# Designing a minibinder against a YdhG-like domain-containing protein from Paraglaciecola

Target sequence: MTIIIPDKYPEIARAQFNAIRNEIWHIATAHELGKVEESLKWGEPSFSVQGGSPIRIDWKDKTPEIFNVYFHCQTRLIDTFKEVYPNSFTYQGNRALSIPLTKSIYDTPLNQCLLIAMTYHKVKHLPLLGAQPA

Starting binder: NNEEDLVEEVRDLLIDFEEEESGNPEDALRAMRKIARRYGMGSTKDMKRVLRKIAELKEDNPEAQKYLKKLLKVLESQ

Folding the sequences together gives this model.
């Protein structure tokens, strides 16, 4: 738990980063998923737990109004979220979902998406990865 | 736009492959070629151009540079 928030982030993006990071740690504790490993992958913050699929989160200055959450492109995660939560996020191909910086993550099903990613190898055989419609 | 979209999709793919540590360069290039073919840019020449564009965008990132150089080396041997 040692990622320094990238210097390029405006204050509102820093707040969103911290909210998402805190939720990842909360999920890991609440579901007993073990230690959250924090790292930078090509400069992008990445979070992983054993048995899960990595989650990267980042703010990009070319799309300053949104915060991006990236999931491993070889998983069924984004495709599943598009099906279960078609109106909850803007999606970018099979790699990302986006949340407006002004929207609270707690007004979205992001916590469910994070949980599914963090338990991916336990749920990858389930219909819709075990996701419950919002 | 078309090439810009490909560059972004490949960049994200390569981050994922490098993160796995068990992935070898040939698997990454095979996956990259699959994506590039959907854009009509699956030739080795096109793939080299895309990798060089990503390297340019990540010129200040040693981790990315090391991985991209490895991929270019393997691609050039084909």
């Amino acid at each position: 738990m040692t990622i320094i928030i990238p210097d390029k982030y405006p204050e509102i993006a820093r707040a969103q980063f911290n909210a998402i990071r805190n939720e990842i740690w909360h999920i890991a504790t609440a579901h007993e998923l073990g230690k959250v490993e924090e790292s930078l992958k090509w400069g992008e913050p990445s979070f992983s737990v054993q048995g899960g699929s990595p989650i990267r989160i980042d703010w990009k200055d070319k799309t300053p109004e949104i915060f991006n959450v990236y999931f491993h492109c070889q998983t069924r995660l984004i495709d599943t979220f598009k099906e279960v939560y078609p109106n909850s996020f803007t999606y970018q191909g099979n790699r990302a979902l986006s949340i407006p910086l002004t929207k609270s993550i707690y007004d979205t099903p992001l916590n469910q998406c994070l949980l599914i990613a963090m338990t991916y190898h336990k749920v990858k055989h389930l219909p819709l990865l075990g996701a419950q419609p919002a | 736009n078309n090439e810009e979209d490909l560059v972004e999709e490949v960049r994200d793919l390569l981050i994922d492959f490098e993160e796995e540590e068990s992935g070898n360069p040939e698997d990454a290039l095979r996956a990259m070629r699959k994506i590039a073919r959907r854009y009509g840019m699956g030739s080795t020449k096109d793939m080299k151009r895309v990798l060089r564009k990503i390297a340019e965008l990540k010129e200040d990132n040693p981790e990315a540079q090391k991985y991209l150089k490895k991929l270019l080396k393997v691609l050039e041997s084909q």

All structures and binding effects here are computed, and confirming them would take experiments.

## E19Q

Problem: Choose one label for the predicted effect of E19Q, in binder helix 1: beneficial, detrimental, or neutral.

Solution: Neutral. Glutamine rests against target K41 and P54 as glutamate does, but loses the hydrogen bond to target S46. Binder E20 gains packing against target H72, which may compensate. The starting design remains the incumbent, the best design so far.

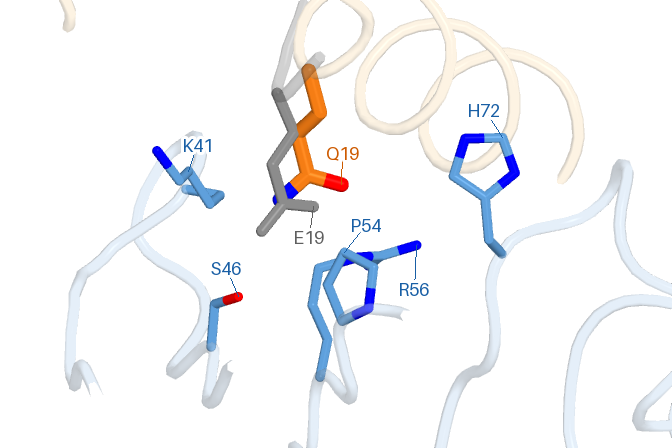
E19Q near target K41, S46, P54, R56 and H72, with the old side chain gray, the new one orange and target residues blue. Dashes in these pictures mark polar contacts in a single prediction; some don't hold up in repeat predictions, and the text doesn't count them.

## A64P

Problem: Tag the predicted binding of A64P, in binder helix 4, with one of: better, worse, tie.

Solution: Worse. Both residues touch target W42, but binder E8 loses its salt bridge to target K62, while binder D12 moves away from the like-charged target E44. Proline lacks a backbone amide hydrogen and may disturb the helix enough to shift the binder.

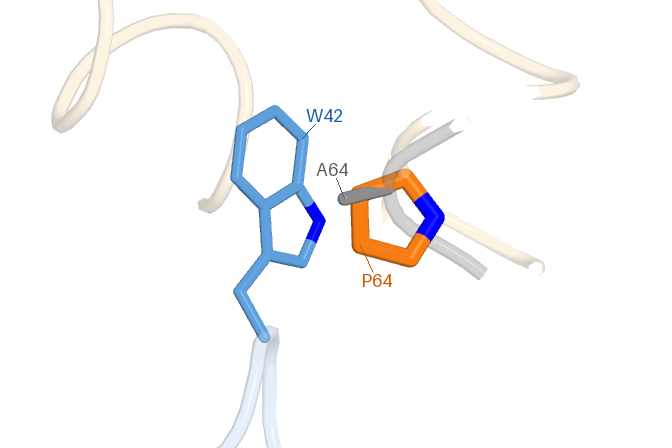
A64P beside target W42.

## E9R

Problem: Relative to the incumbent, is E9R, in helix 1, modelled as a tighter or a looser binder?

Solution: Looser. Glutamate grazes target R95, whereas arginine brushes target N94, and binder L13 gains contact with target Q74. These contacts explain little, although a positive charge near target R95 could be unfavorable.

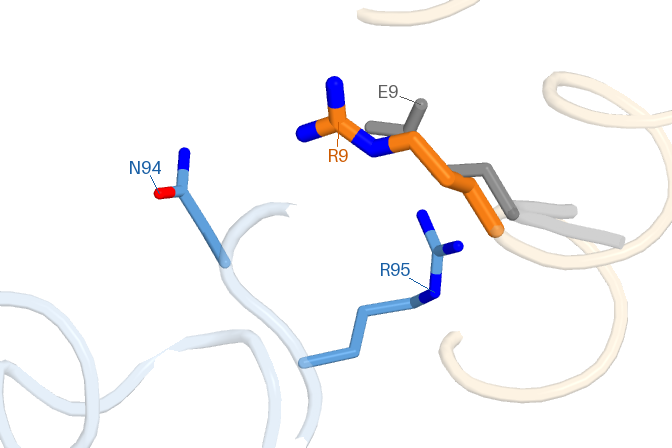
E9R with target N94 and R95.

## D16E/E18D

Problem: Is D16E/E18D, in binder helix 1, predicted to leave binding intact?

Solution: Yes, and predicted binding improves. Binder E16 keeps aspartate's packing against target H72 and C73 and its hydrogen bond to the C73 backbone, but gives up the salt bridge to target R56. Binder D18 still hydrogen-bonds to target W42, though without glutamate's packing.

Binder E19 gains a hydrogen bond to target H72, so the exchange of side-chain lengths may seat the helix better. Neither substitution can be credited alone, and both enter the new incumbent.

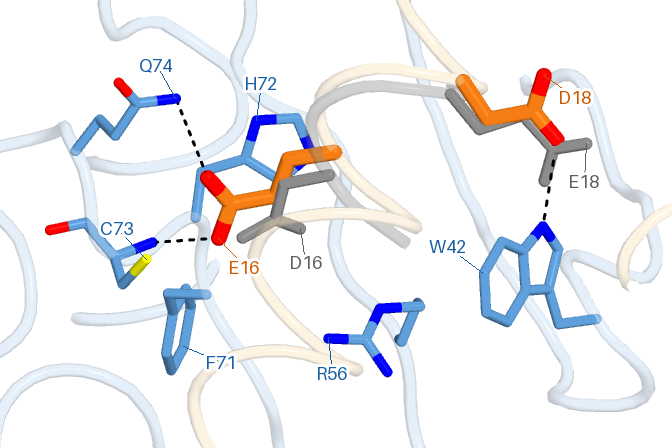
D16E/E18D with target W42, R56, F71, H72, C73 and Q74.

## E16T

Problem: Is E16T expected to be beneficial, detrimental, or neutral?

Solution: Detrimental. Threonine still touches target H72 but loses both the packing and the backbone hydrogen bond at target C73. Binder E19 also loses its contact with target P54 and its bond to H72. The short, branched side chain probably cannot reach far enough into this target loop.

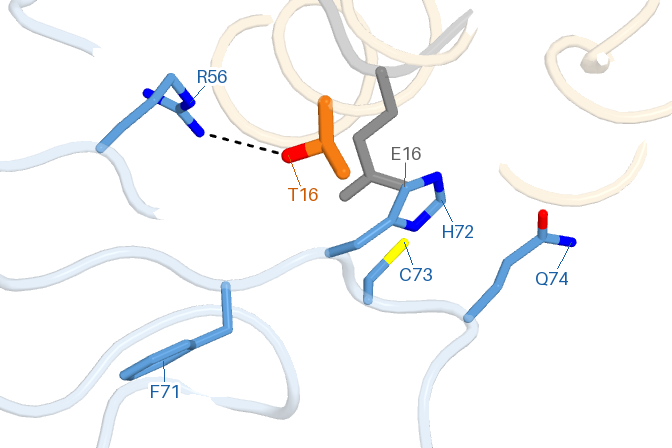
E16T with target R56, F71, H72, C73 and Q74.

## D18I

Problem: Which tag fits the computed binding of D18I: better, worse, or tie?

Solution: Worse, by a wide margin. Isoleucine replaces the hydrogen bond to target W42 with nonpolar packing. Binder E63 also loses its hold on W42, and binder F17 leaves target Q74. Tryptophan is largely hydrophobic, but its ring NH is a hydrogen-bond donor, and this position appears to need an acceptor.

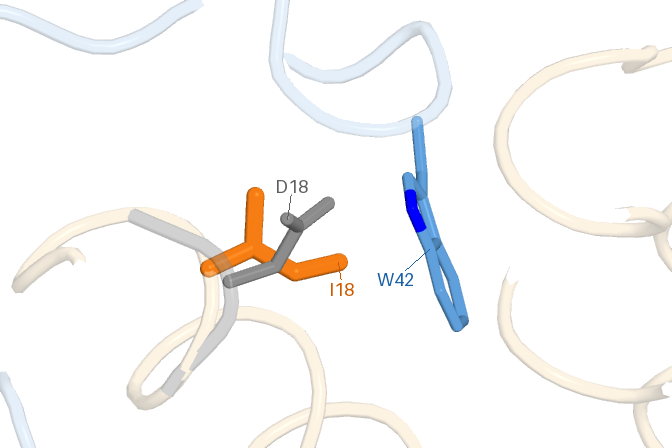
D18I beside target W42.

## L14Y

Problem: Does L14Y, in helix 1, give a tighter or a looser predicted binder than the incumbent?

Solution: Much looser. Tyrosine lies against target W42 just as leucine does, but binder F17 loses contact with target Q74. That hardly explains so large a drop. Perhaps the bulkier ring crowds the space around the tryptophan.

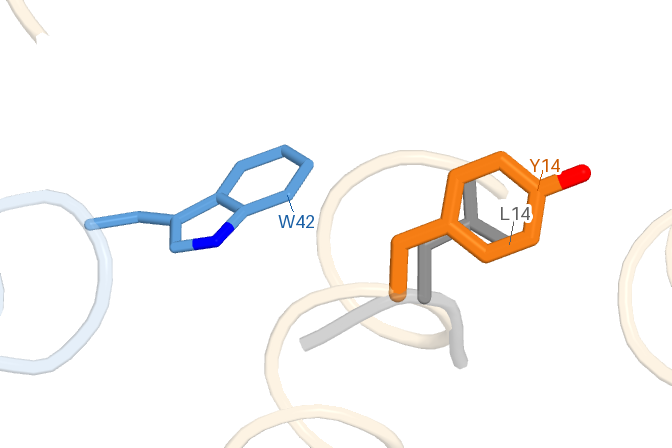
L14Y beside target W42.

## I54L

Problem: Does I54L, in binder helix 3, leave modelled binding intact?

Solution: Yes, essentially untouched. Isoleucine only skims target W42, and leucine makes no lasting target contact. Binder K58 also stops packing against W42, apparently at little cost. The incumbent keeps I54.

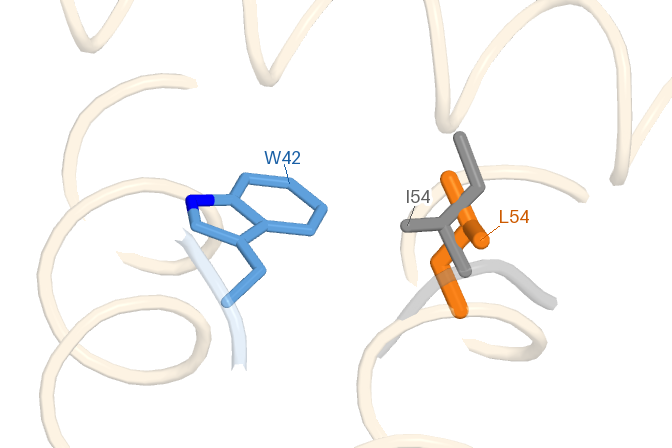
I54L with target W42.

## E16S/D18E

Problem: Label the predicted effect of E16S/D18E: beneficial, detrimental, or neutral.

Solution: Detrimental. Serine touches target H72 but loses the packing and backbone bond at target C73, and binder E19 loses its bond to H72. Binder E18 keeps the hydrogen bond to target W42 and adds packing. The resemblance to E16T points toward serine as the cause, though this candidate does not separate the substitutions.

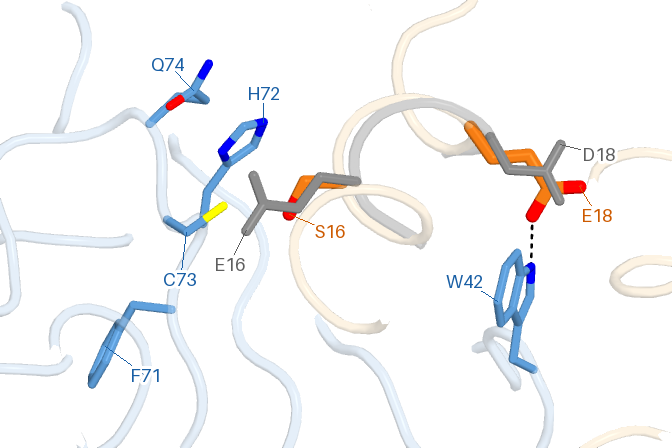
E16S/D18E with target W42, F71, H72, C73 and Q74.

## E9I/E16R

Problem: Tag the expected binding of E9I/E16R with one of: better, worse, tie.

Solution: Far worse. The candidate cannot be placed reliably on the target, so its contacts are unknown. In the incumbent, binder E9 lightly touches target R95, while binder E16 bonds to the backbone of target C73. Arginine cannot replace glutamate as a hydrogen-bond acceptor, and removing two acids near target R56 and R95 may also hurt. Either substitution could contribute.

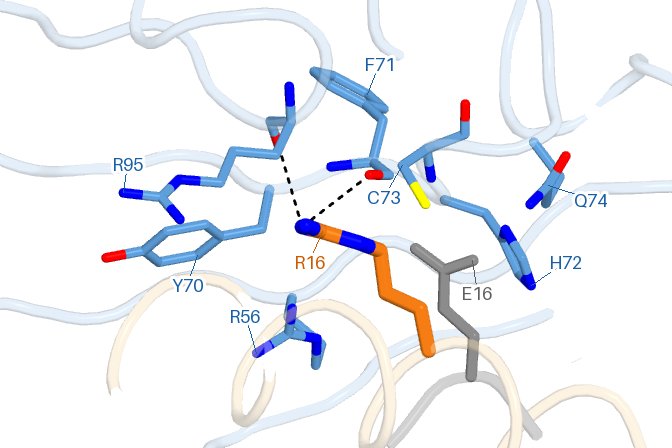
E16R with target R56, Y70, F71, H72, C73, Q74 and R95.

## E63P

Problem: Against the incumbent, is E63P, in helix 4, predicted to bind more tightly or more loosely?

Solution: More loosely. Glutamate lies against target W42 and hydrogen-bonds to its backbone, whereas proline makes no consistent target contact. Losing those interactions is the likely cause, though proline may also constrain the binder's backbone unfavorably.

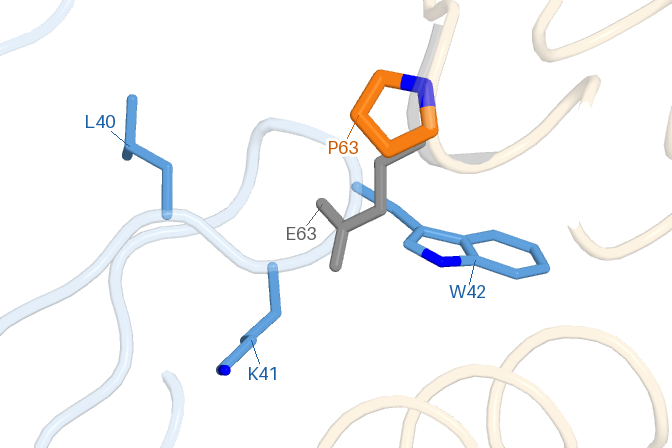
E63P with target L40, K41 and W42.

## E4D

Problem: Is E4D, in binder helix 1, expected to leave binding intact?

Solution: Yes, virtually unchanged. Glutamate makes only glancing contact with target K62, and the shorter aspartate keeps the charge without any steady contact. This position seems peripheral, and the incumbent stays.

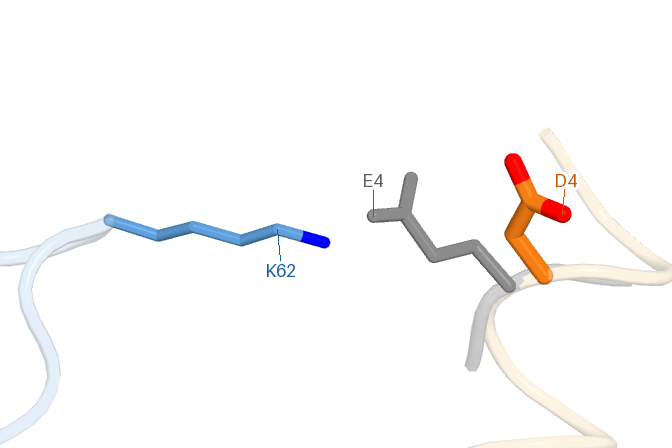
E4D with target K62.

## N61S

Problem: Choose one label for the computed effect of N61S, in a binder loop: beneficial, detrimental, or neutral.

Solution: Beneficial. Serine preserves asparagine's contact with target W42, and elsewhere binder E16 gains a hydrogen bond to the backbone of target Q74. The smaller side chain may let the binder settle more favorably, although the link is indirect. N61S joins D16E/E18D in the incumbent.

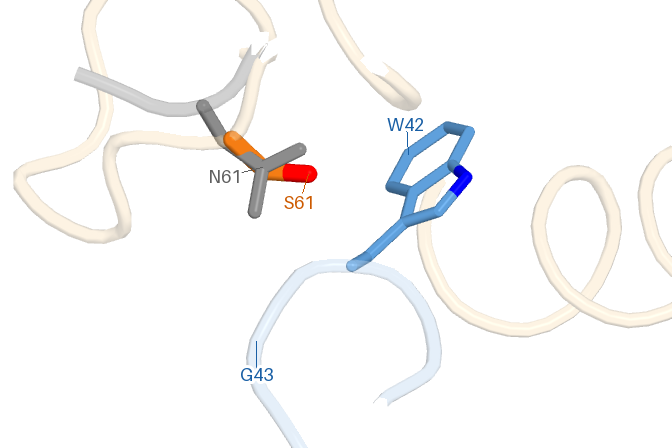
N61S with target W42 and G43.

## E19Q on the D16E/E18D/N61S background

Problem: Tag the predicted binding of E19Q against this incumbent: better, worse, or tie.

Solution: Far worse. Glutamine keeps contact with target K41, loses target P54, and hydrogen-bonds to target S46 instead of H72. Binder E16 regains a salt bridge to target R56 but loses its bonds to target Q74, and binder L13 parts from Q74 too.

The same substitution is neutral in the starting design, where binder E19 has no bond to target H72 to lose. Its cost therefore seems to depend on the surrounding hydrogen-bond network.

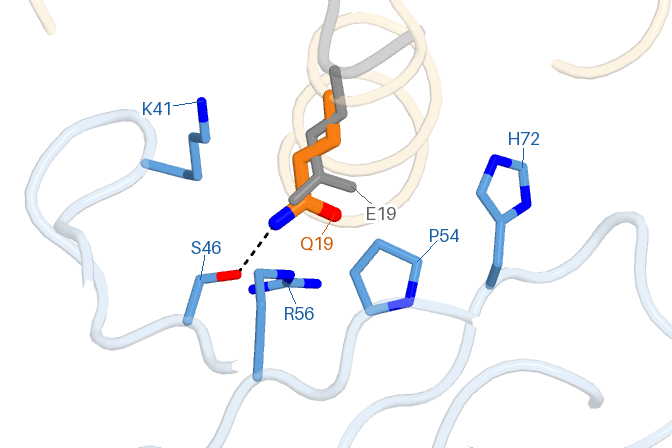
E19Q with target K41, S46, P54, R56 and H72.

## E16A/A64L

Problem: Relative to the incumbent, is E16A/A64L modelled as a tighter or a looser binder?

Solution: Much looser. Alanine touches target H72 but gives up the packing on target C73 and the hydrogen bonds to C73 and Q74, while binder E19 loses its bond to H72. Binder L64 keeps contact with target W42, but binder L68 loses it, possibly displaced by its enlarged neighbor. The damage could come from either site or both.

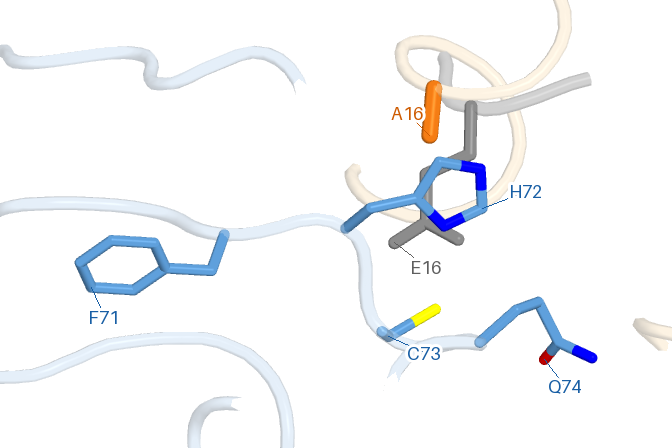
E16A with target F71, H72, C73 and Q74.

## R11K

Problem: Does R11K, in binder helix 1, leave predicted binding intact?

Solution: Yes, and it improves it. Lysine retains arginine's packing against target W42 and its salt bridge to target E44. It stays near the positive target K60 and trades proximity to target R95 for R56. Binder D18 gains packing against W42, suggesting that the slimmer lysine allows a closer fit around the ring. R11K is carried forward.

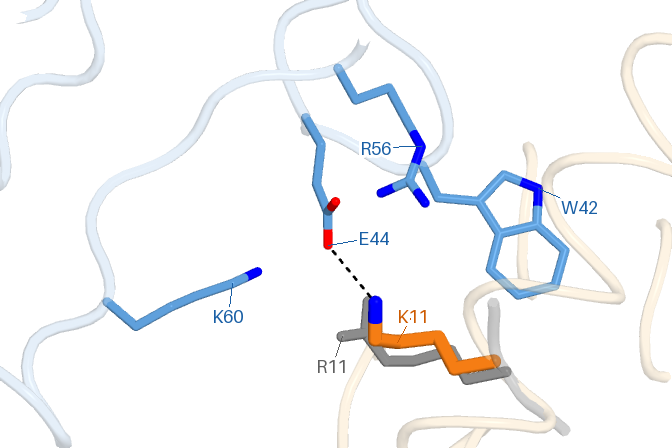
R11K with target W42, E44, R56 and K60.

## P25L

Problem: Is P25L, in binder helix 2, predicted to be beneficial, detrimental, or neutral?

Solution: Neutral. Neither residue makes sustained contact with the target. Binder D12 gains packing against target Y70 and binder E20 a hydrogen bond to target Q74, without evident benefit. The incumbent keeps P25.

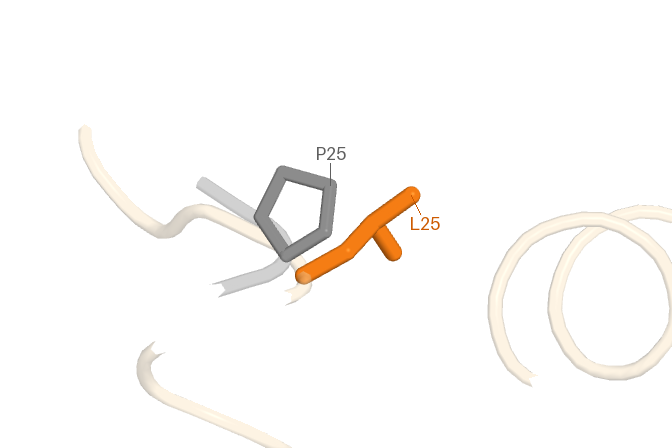
P25L, with no target residue near enough to show.

## The final design

The best design carries R11K/D16E/E18D/N61S. It is predicted to bind far better than the starting design, and its interface is modelled with confidence.

Final binder: NNEEDLVEEVKDLLIEFDEEESGNPEDALRAMRKIARRYGMGSTKDMKRVLRKIAELKEDSPEAQKYLKKLLKVLESQ

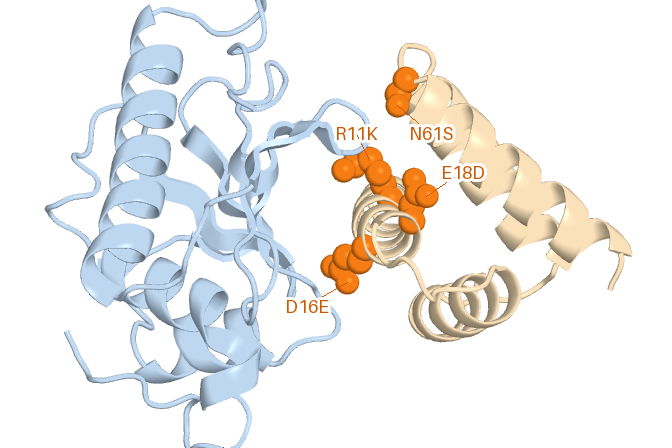
The final complex, with the target pale blue, the binder pale orange and the side chains of R11K/D16E/E18D/N61S as orange spheres.

## What this target wants from a binder

The predictions favor a snug pocket around target W42, lined by binder L14, I15, A64, Y67 and L68 together with K11, K58 and S61. Polar contacts complete it: binder D18 hydrogen-bonds to the tryptophan, binder K58 and E63 bond to its backbone, and both lysines pair with target E44. Lysine is preferred over arginine at binder position 11, and serine over asparagine at 61.

They also favor acidic side chains facing the target loop from H72 to Q74. Binder E16 reaches target C73 and Q74, and binder E19 bonds to target H72, while binder L13 and F17 add nonpolar packing against the loop. Nearby, binder D12 pairs with target R56 and R95.

On the binder, the predictions argue against tyrosine at 14, a nonpolar residue such as isoleucine at 18, proline at 63 or 64, arginine at 9, and glutamine at 19 once the bond to target H72 is in place. Every candidate with a short neutral residue or arginine at 16 fares worse, though only threonine is tested alone. Substitutions at binder positions 4, 25 and 54, which have little or no target contact, leave predicted binding about the same.